Shaping a nanobody against a bacterial pyrimidine/purine nucleoside phosphorylase

The site on this bacterial pyrimidine/purine nucleoside phosphorylase posed a problem of mixed chemistry. Its strands and loops carried aromatic and sulfur-containing side chains, which gain from being covered, alongside amides, hydroxyls and charges, which lose their water when covered and need new partners. A binder had to satisfy both kinds with the same few loops.

The target sequence was: MSQFDNVSVVKKANLYFDGKCVSHTVTFADGTRKTLGVIFPAALTFNTGAPEIMEINAGVCRVRLAGSDEWKTYGAGQQFDVPGNSSFDIEVTETLDYVCHFG

The starting nanobody was: QVQLQESGGGLVQAGGSLRLSCKASGIILRYNNTTWYRQAPGKERELVALISSGGRTRTVDSVKGRFTISRDNVQNTVYLEMNNLKPEDTAVYYCNAKIAPSGLEYWGQGTQVTVSS

Co-folded model of the target and the binder:
Amino acid sequence: MSQFDNVSVVKKANLYFDGKCVSHTVTFADGTRKTLGVIFPAALTFNTGAPEIMEINAGVCRVRLAGSDEWKTYGAGQQFDVPGNSSFDIEVTETLDYVCHFG
Amino acid sequence: QVQLQESGGGLVQAGGSLRLSCKASGIILRYNNTTWYRQAPGKERELVALISSGGRTRTVDSVKGRFTISRDNVQNTVYLEMNNLKPEDTAVYYCNAKIAPSGLEYWGQGTQVTVSS
């Protein structure tokens, strides 16, 4: 079981899409940040500012990147990359447990 | 790159009205919560109004019934309509968007609203 050690956690949760996506921000000693979150079953579109890697710990989804007509399925132990200044569509069928790496 | 640009501030007499705009580039505002904050001199920045991705709105009690937040998805712009302005509404007003899943947060530069008595 992987974990982050020696991090600060922002106490107030991030709520998105009227509660369909929820996360907490963690801050590392070097100032980098990541979010740990869940996405409940839904069809959503997310913006990206910085490039992201979505690491999936549990659940099932399919993802379509902006500019593509292809859906790809992801589950536990998989990850997908999203370019910065872009977006992606996601359809979650089993509650997704994720880490968002960005920057 | 993501930018939020506020406009519509200015000097107005008590009882007057203003409409603030927050135009976004680099993100599509309907995929996020967008929030107006304000900061008066010597005070902490405080939330004023929020519009969710789904279009639900919330305003703080001190401006309830006077301020309305709305979004134009075609123009990618969020508005704050401020009516019956009071001197205590004097502040710099800031637009804020926080995006998922990264949690990155973006602020505009602010627009000054001054309400004279």

All the structures and outcomes described here came from computer predictions assessed at the interface, and none was measured. Residues are numbered sequentially along each chain, without an antibody numbering scheme.

At the start, the binder's CDR1 gathered around target N47 and also reached target L15, while CDR2 lay beside target F17 and D18. CDR3 set binder P101 among target F46, E52, M54, F88, Y98 and C100. Each mutant was made from the incumbent, meaning the best design up to that point.

In this model, R56H/Y106K appeared to leave the binder worse at binding the target. In CDR2, H56 made a hydrogen bond to target D18, which the arginine had only brushed, but binder S52 lost its own bond to that aspartate. In CDR3, K106 gave up the tyrosine's faint contact with target G49 and A50. Binder R58 also came near target K12, bringing two positive charges together. Neither swap could be blamed separately, and the starting design remained the incumbent.

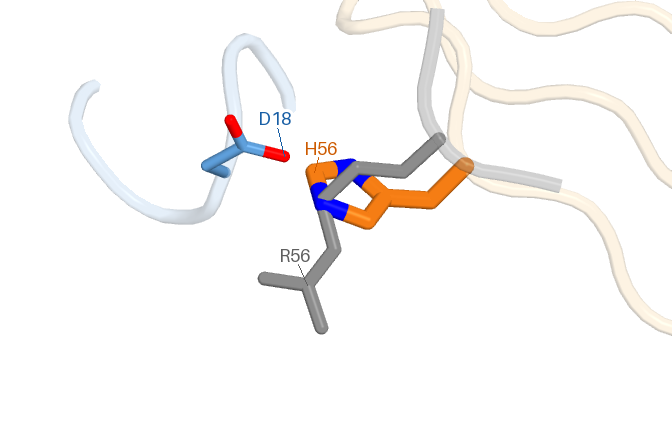
R56H beside target D18, with the old side chain in gray, the new one in orange and the target in blue. The close-ups each come from a single predicted structure, whose polar contacts are dashed; the text follows the consensus of the predictions, so the two can differ.

Under P101L, interaction with the target was predicted to be strongly disfavoured. The leucine kept this CDR3 position's backbone hydrogen bond to target T35 and still met target F46, M54, F88 and Y98, but no longer E52 or C100. Nearby, binder I99 came away from target N47 and T48. Proline is compact and its ring restricts the backbone, so it probably supplied a shape that a longer, more mobile side chain could not. The proline stayed.

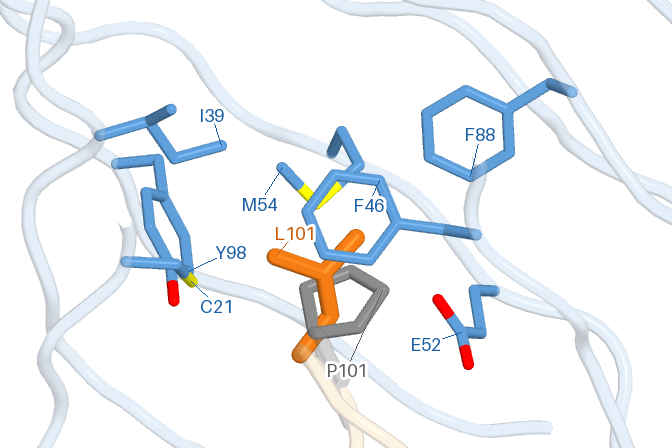
P101L among target C21, I39, F46, E52, M54, F88 and Y98.

For S52Y, computed binding was higher. This CDR2 swap traded the serine's hydrogen bond to target D18 for a light touch on target L15, which hardly explained the gain. The benefit may have come through other binder residues: N33 now rested against target Y16, and S53 bonded to the backbone of target F17, although I99 lost contact with target N47. The mutant became the incumbent, and Y52 was carried forward.

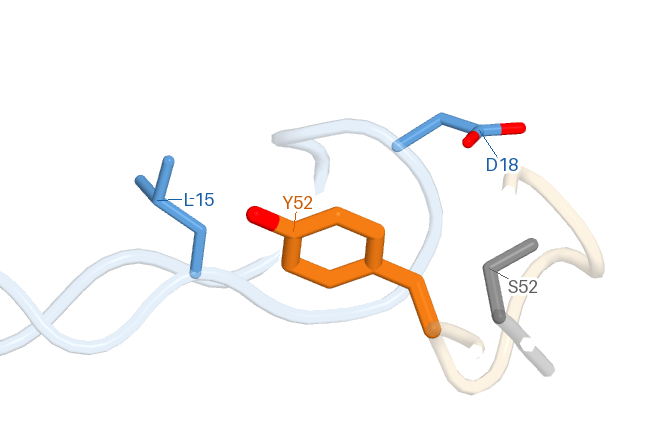
S52Y with target L15 and D18.

The short version for I28Q was likely no change in predicted binding. This CDR1 position bonded to target N47 through its main chain, which glutamine could do as well as isoleucine. Elsewhere, binder Y31 gained contact with target F17 while binder N32 lost its hydrogen bond to target N47, changes that may have offset each other. The incumbent kept I28.

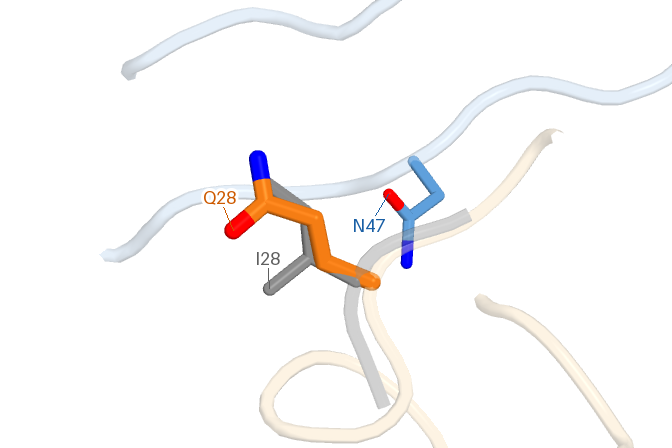
I28Q next to target N47.

With N33D/P101L, modelled binding deteriorated sharply versus the incumbent. No reliable bound arrangement emerged, so the new contacts could not be read. Before the swaps, N33 in CDR1 had bonded to the backbone of target L15 and leaned on target Y16. Aspartate brought a charge and lacked the amide's hydrogen bond donor, but its share of the damage was unknown, since P101L had already been very costly alone. Both swaps were dropped.

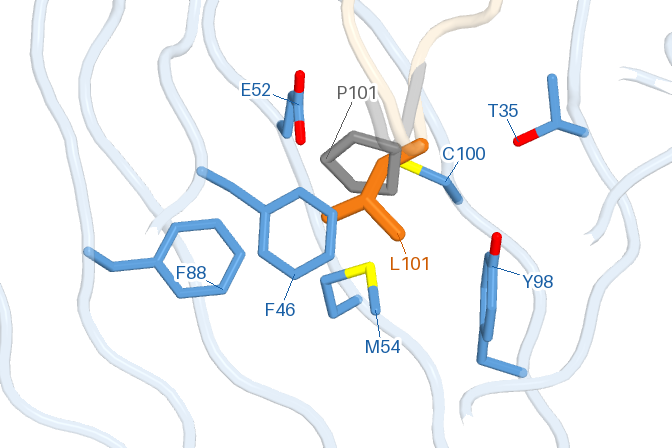
P101L with target T35, F46, E52, M54, F88, Y98 and C100.

A100S appeared, in the model, to make the nanobody a poorer binder. Serine sat against target Y16 and F46 just as this CDR3 alanine had, so the contacts alone did not account for the loss. A plausible reading was that a hydroxyl beside these aromatic rings shed water without finding a hydrogen bond in return. The alanine was retained.

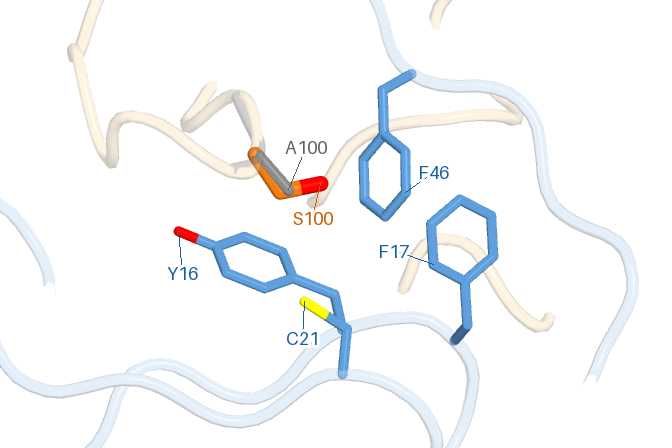
A100S near target Y16, F17, C21 and F46.

Under Y52F/K98L, the interaction was expected to be heavily disfavoured. F52 settled more fully against target L15 than the tyrosine had. In CDR3, L98 lay against target N14 and Y16 but could not reproduce the lysine's hydrogen bond to N14. Binder N33 also lost target Y16, and binder P101 lost target C100. The new nonpolar contact seemed a poor exchange for these losses, though the swaps were not tested apart. The incumbent kept Y52 and K98.

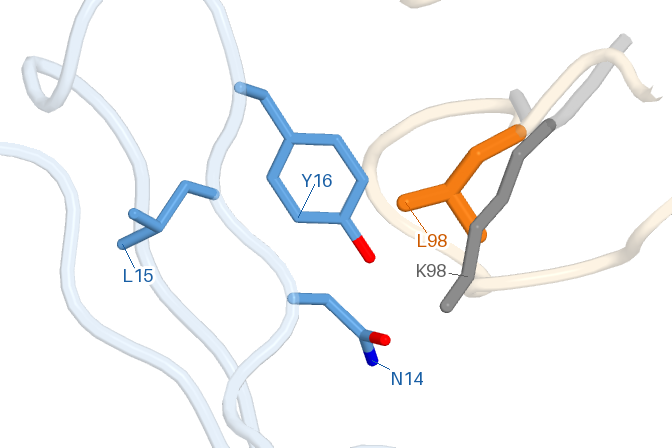
K98L alongside target N14, L15 and Y16.

For N33S, predicted binding was lower. Where the asparagine had bonded to the backbone of target L15 and touched target Y16, the serine merely grazed L15. Its binder neighbour N32 also lost the bond to target N47. Being polar was apparently not enough here, and serine was probably too short to span the gap that the amide bridged. N33 stayed.

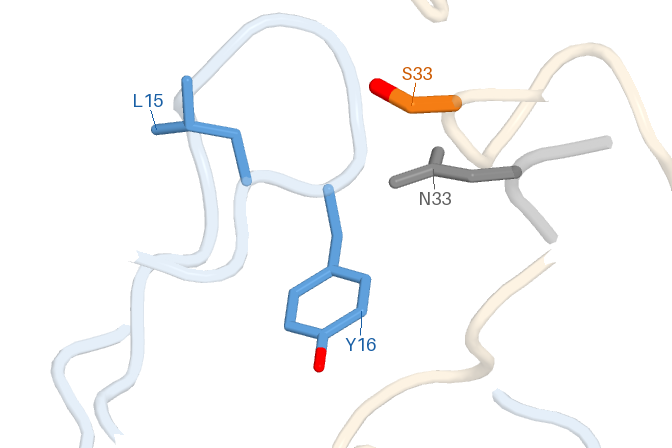
N33S with target L15 and Y16.

In brief, the prediction for I99L was likely better binding. The incumbent's isoleucine had rested only on target T48, whereas leucine reached both N47 and T48, and its backbone bonded to target Y16. Binder S102 gained a backbone bond to target T35, and binder Y31 and Y106 met target F17 and G49 respectively, although P101 lost target E52 and C100. The two side chains are isomers, so moving the branch one carbon away from the main chain may have let CDR3 sit more comfortably. L99 joined Y52 in the incumbent.

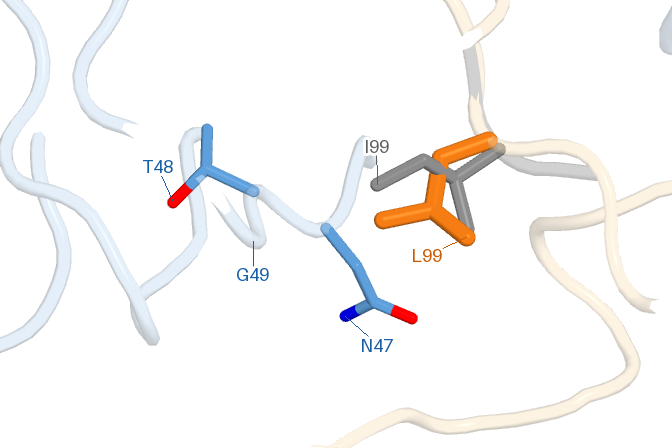
I99L beside target N47, T48 and G49.

With G54S, computed binding fell far below that of the incumbent. This CDR2 glycine had only skimmed target F17 and D18, and serine skimmed D18 alone. The larger changes lay elsewhere: binder Y31 left target F17, and binder N33 and L99 both lost their links to target Y16. A new salt bridge from binder R56 to target D18 and restored packing around binder P101 did not compensate. Glycine allows backbone angles that strain other residues, and the loop may have depended on that freedom. The swap was discarded.

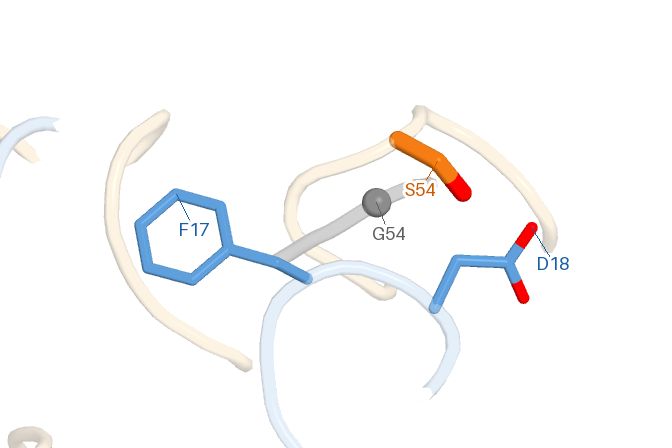
G54S near target F17 and D18.

In the model, A100S/P101L appeared to leave binding much worse. The mutant could not be placed on the target with any confidence. In the incumbent, these adjacent CDR3 residues had together covered target Y16, F46, M54, F88 and Y98. Each swap had been harmful alone, and combining them on a loop that now carried L99 brought no rescue. The incumbent stood.

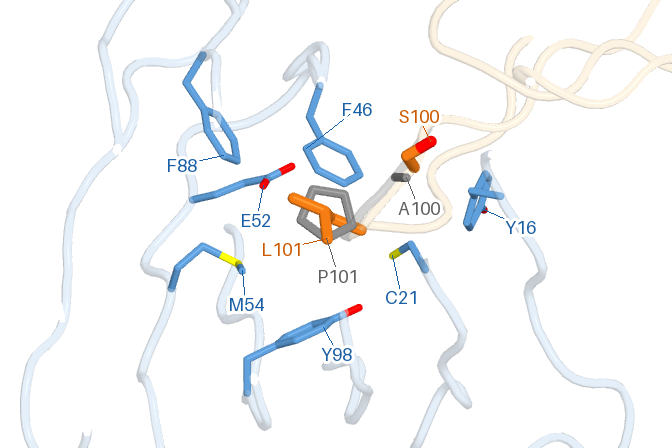
A100S and P101L among target Y16, C21, F46, E52, M54, F88 and Y98.

Under I27T/I28Q, interaction with the target was predicted to be favoured. In CDR1, I27 had simply rested against target N47, whereas T27 made a hydrogen bond to it, and Q28 preserved the backbone bond to the same residue. Binder P101 regained target C100, while the backbone bonds from binder L99 to target Y16 and from binder S102 to target T35 disappeared. A hydroxyl is a natural partner for asparagine, and I28Q had been neutral on an earlier incumbent, so T27 was the likelier contributor, though it was never tested alone. Both swaps entered the incumbent.

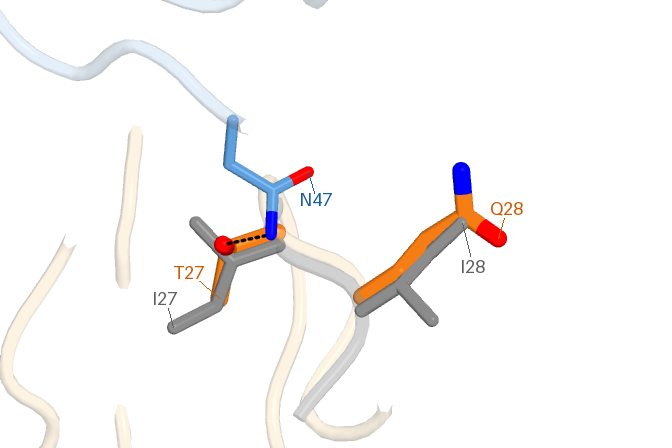
I27T and I28Q around target N47.

For A100L, modelled binding was far lower. The leucine kept the alanine's contacts with target Y16 and F46 and added target F17 and C21, and binder L99 recovered its backbone bond to Y16. Touching more of the target thus did not mean fitting it better, and the extra bulk may have crowded a tight space. Together with the serine result, this suggested that position 100 needed to be both small and nonpolar. Alanine remained.

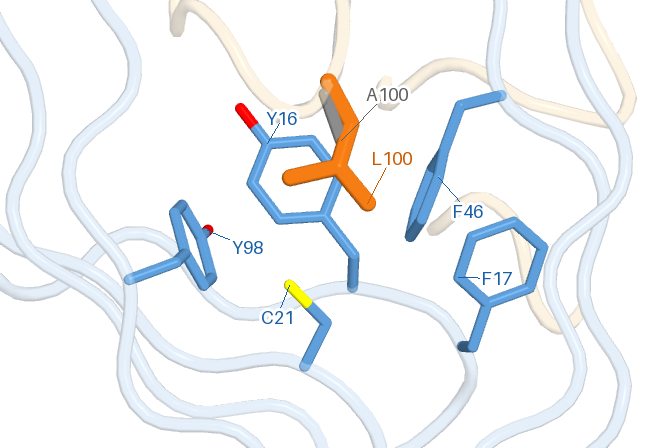
A100L with target Y16, F17, C21, F46 and Y98.

The short version for L104W was likely much worse binding, as computed. This CDR3 leucine had lain against both target A50 and F102, while tryptophan held only F102. Pairing one aromatic ring with another can look attractive, but the broad, rigid indole probably could not fit the spot that a branched aliphatic chain had occupied. The incumbent kept L104.

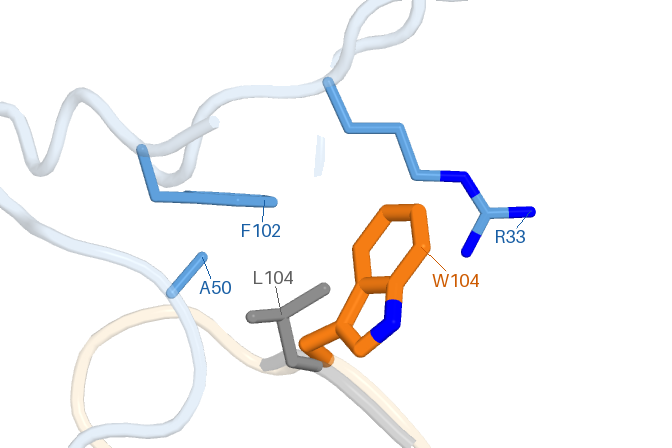
L104W near target R33, A50 and F102.

With S53V, predicted binding deteriorated greatly against the incumbent. Valine made contact with target Y16 and F17 but had no hydroxyl to continue this CDR2 serine's bond to the F17 backbone. In CDR1, T27 and Q28 lost their bonds to target N47, and Y31 left target F17. CDR3 gained contacts, including a salt bridge from binder E105 to target R33, so the whole binder may have shifted at the expense of CDR1. S53 was retained.

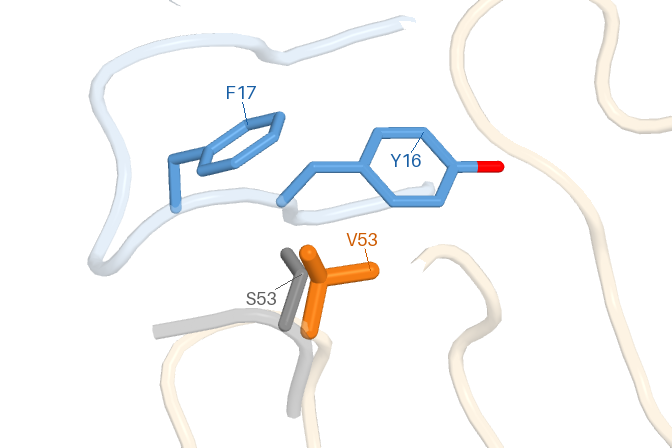
S53V beside target Y16 and F17.

Q28I/P101L appeared in this model to leave the nanobody far worse at binding. I28 touched target N47 without the former backbone bond, and binder L99 lost N47 while bonding again to target Y16. L101 kept all the proline's partners, so its contacts did not explain the fall. The swaps were not separated here, but every mutant containing P101L had fared very badly, consistent with a need for proline's shape and stiffness. Neither swap was kept.

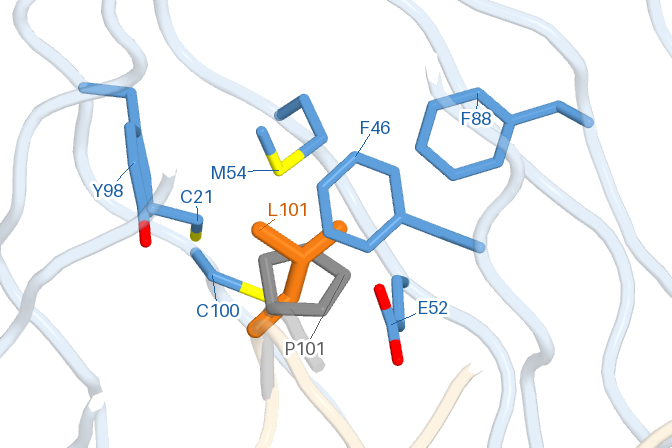
P101L amid target C21, F46, E52, M54, F88, Y98 and C100.

Under N33I/L99S, the modelled interaction was strongly disfavoured. The prediction gave no dependable placement for the binder. Chemically, isoleucine removed the CDR1 amide that had bonded to the backbone of target L15, and serine removed most of the CDR3 side chain that had covered target N47 and T48. Either loss could have mattered, and the incumbent was unchanged.

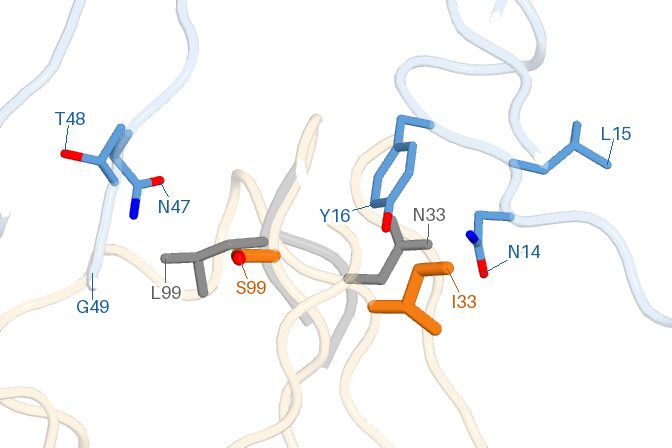
N33I and L99S with target N14, L15, Y16, N47, T48 and G49.

The best design overall carried I27T/I28Q/S52Y/I99L. It was predicted to bind far better than the starting nanobody, and its interface was modelled with confidence.

Its sequence was: QVQLQESGGGLVQAGGSLRLSCKASGTQLRYNNTTWYRQAPGKERELVALIYSGGRTRTVDSVKGRFTISRDNVQNTVYLEMNNLKPEDTAVYYCNAKLAPSGLEYWGQGTQVTVSS

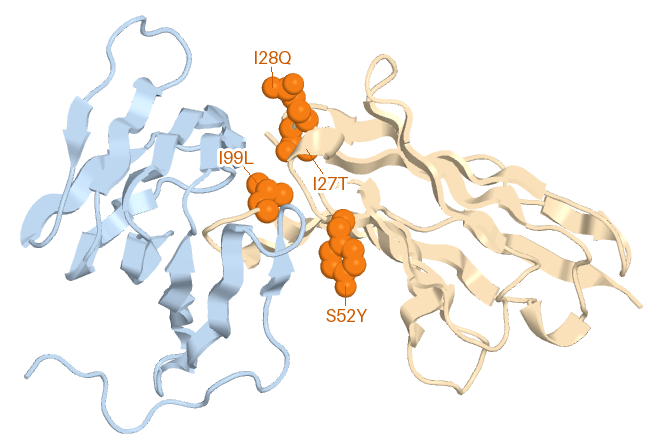
The whole final complex, with the target in pale blue, the binder in pale orange and the side chains that differ from the start as orange spheres.

The predictions favoured a closely fitted, largely nonpolar CDR3. Binder P101 sat among target F46, M54, F88, Y98 and C100, with its backbone bonded to target T35, and a small A100 lay against target Y16 and F46. Leucine suited binder position 99, over target N47 and T48, and position 104, against target A50 and F102.

Around that core, the favoured design offered hydrogen bonds: binder T27, N32 and the Q28 backbone to target N47, binder N33 and S53 to the target backbone at L15 and F17, and binder K98 to target N14. Binder Y31 and Y52 added aromatic contact, glycine was preferred to serine at 54, and the side chain at 28 seemed to matter little. The predictions argued against replacing the proline with leucine, adding bulk at 54, 100 or 104, putting a hydroxyl at 100, or removing the polar groups that reached the target's backbone, even when the swap brought new contacts.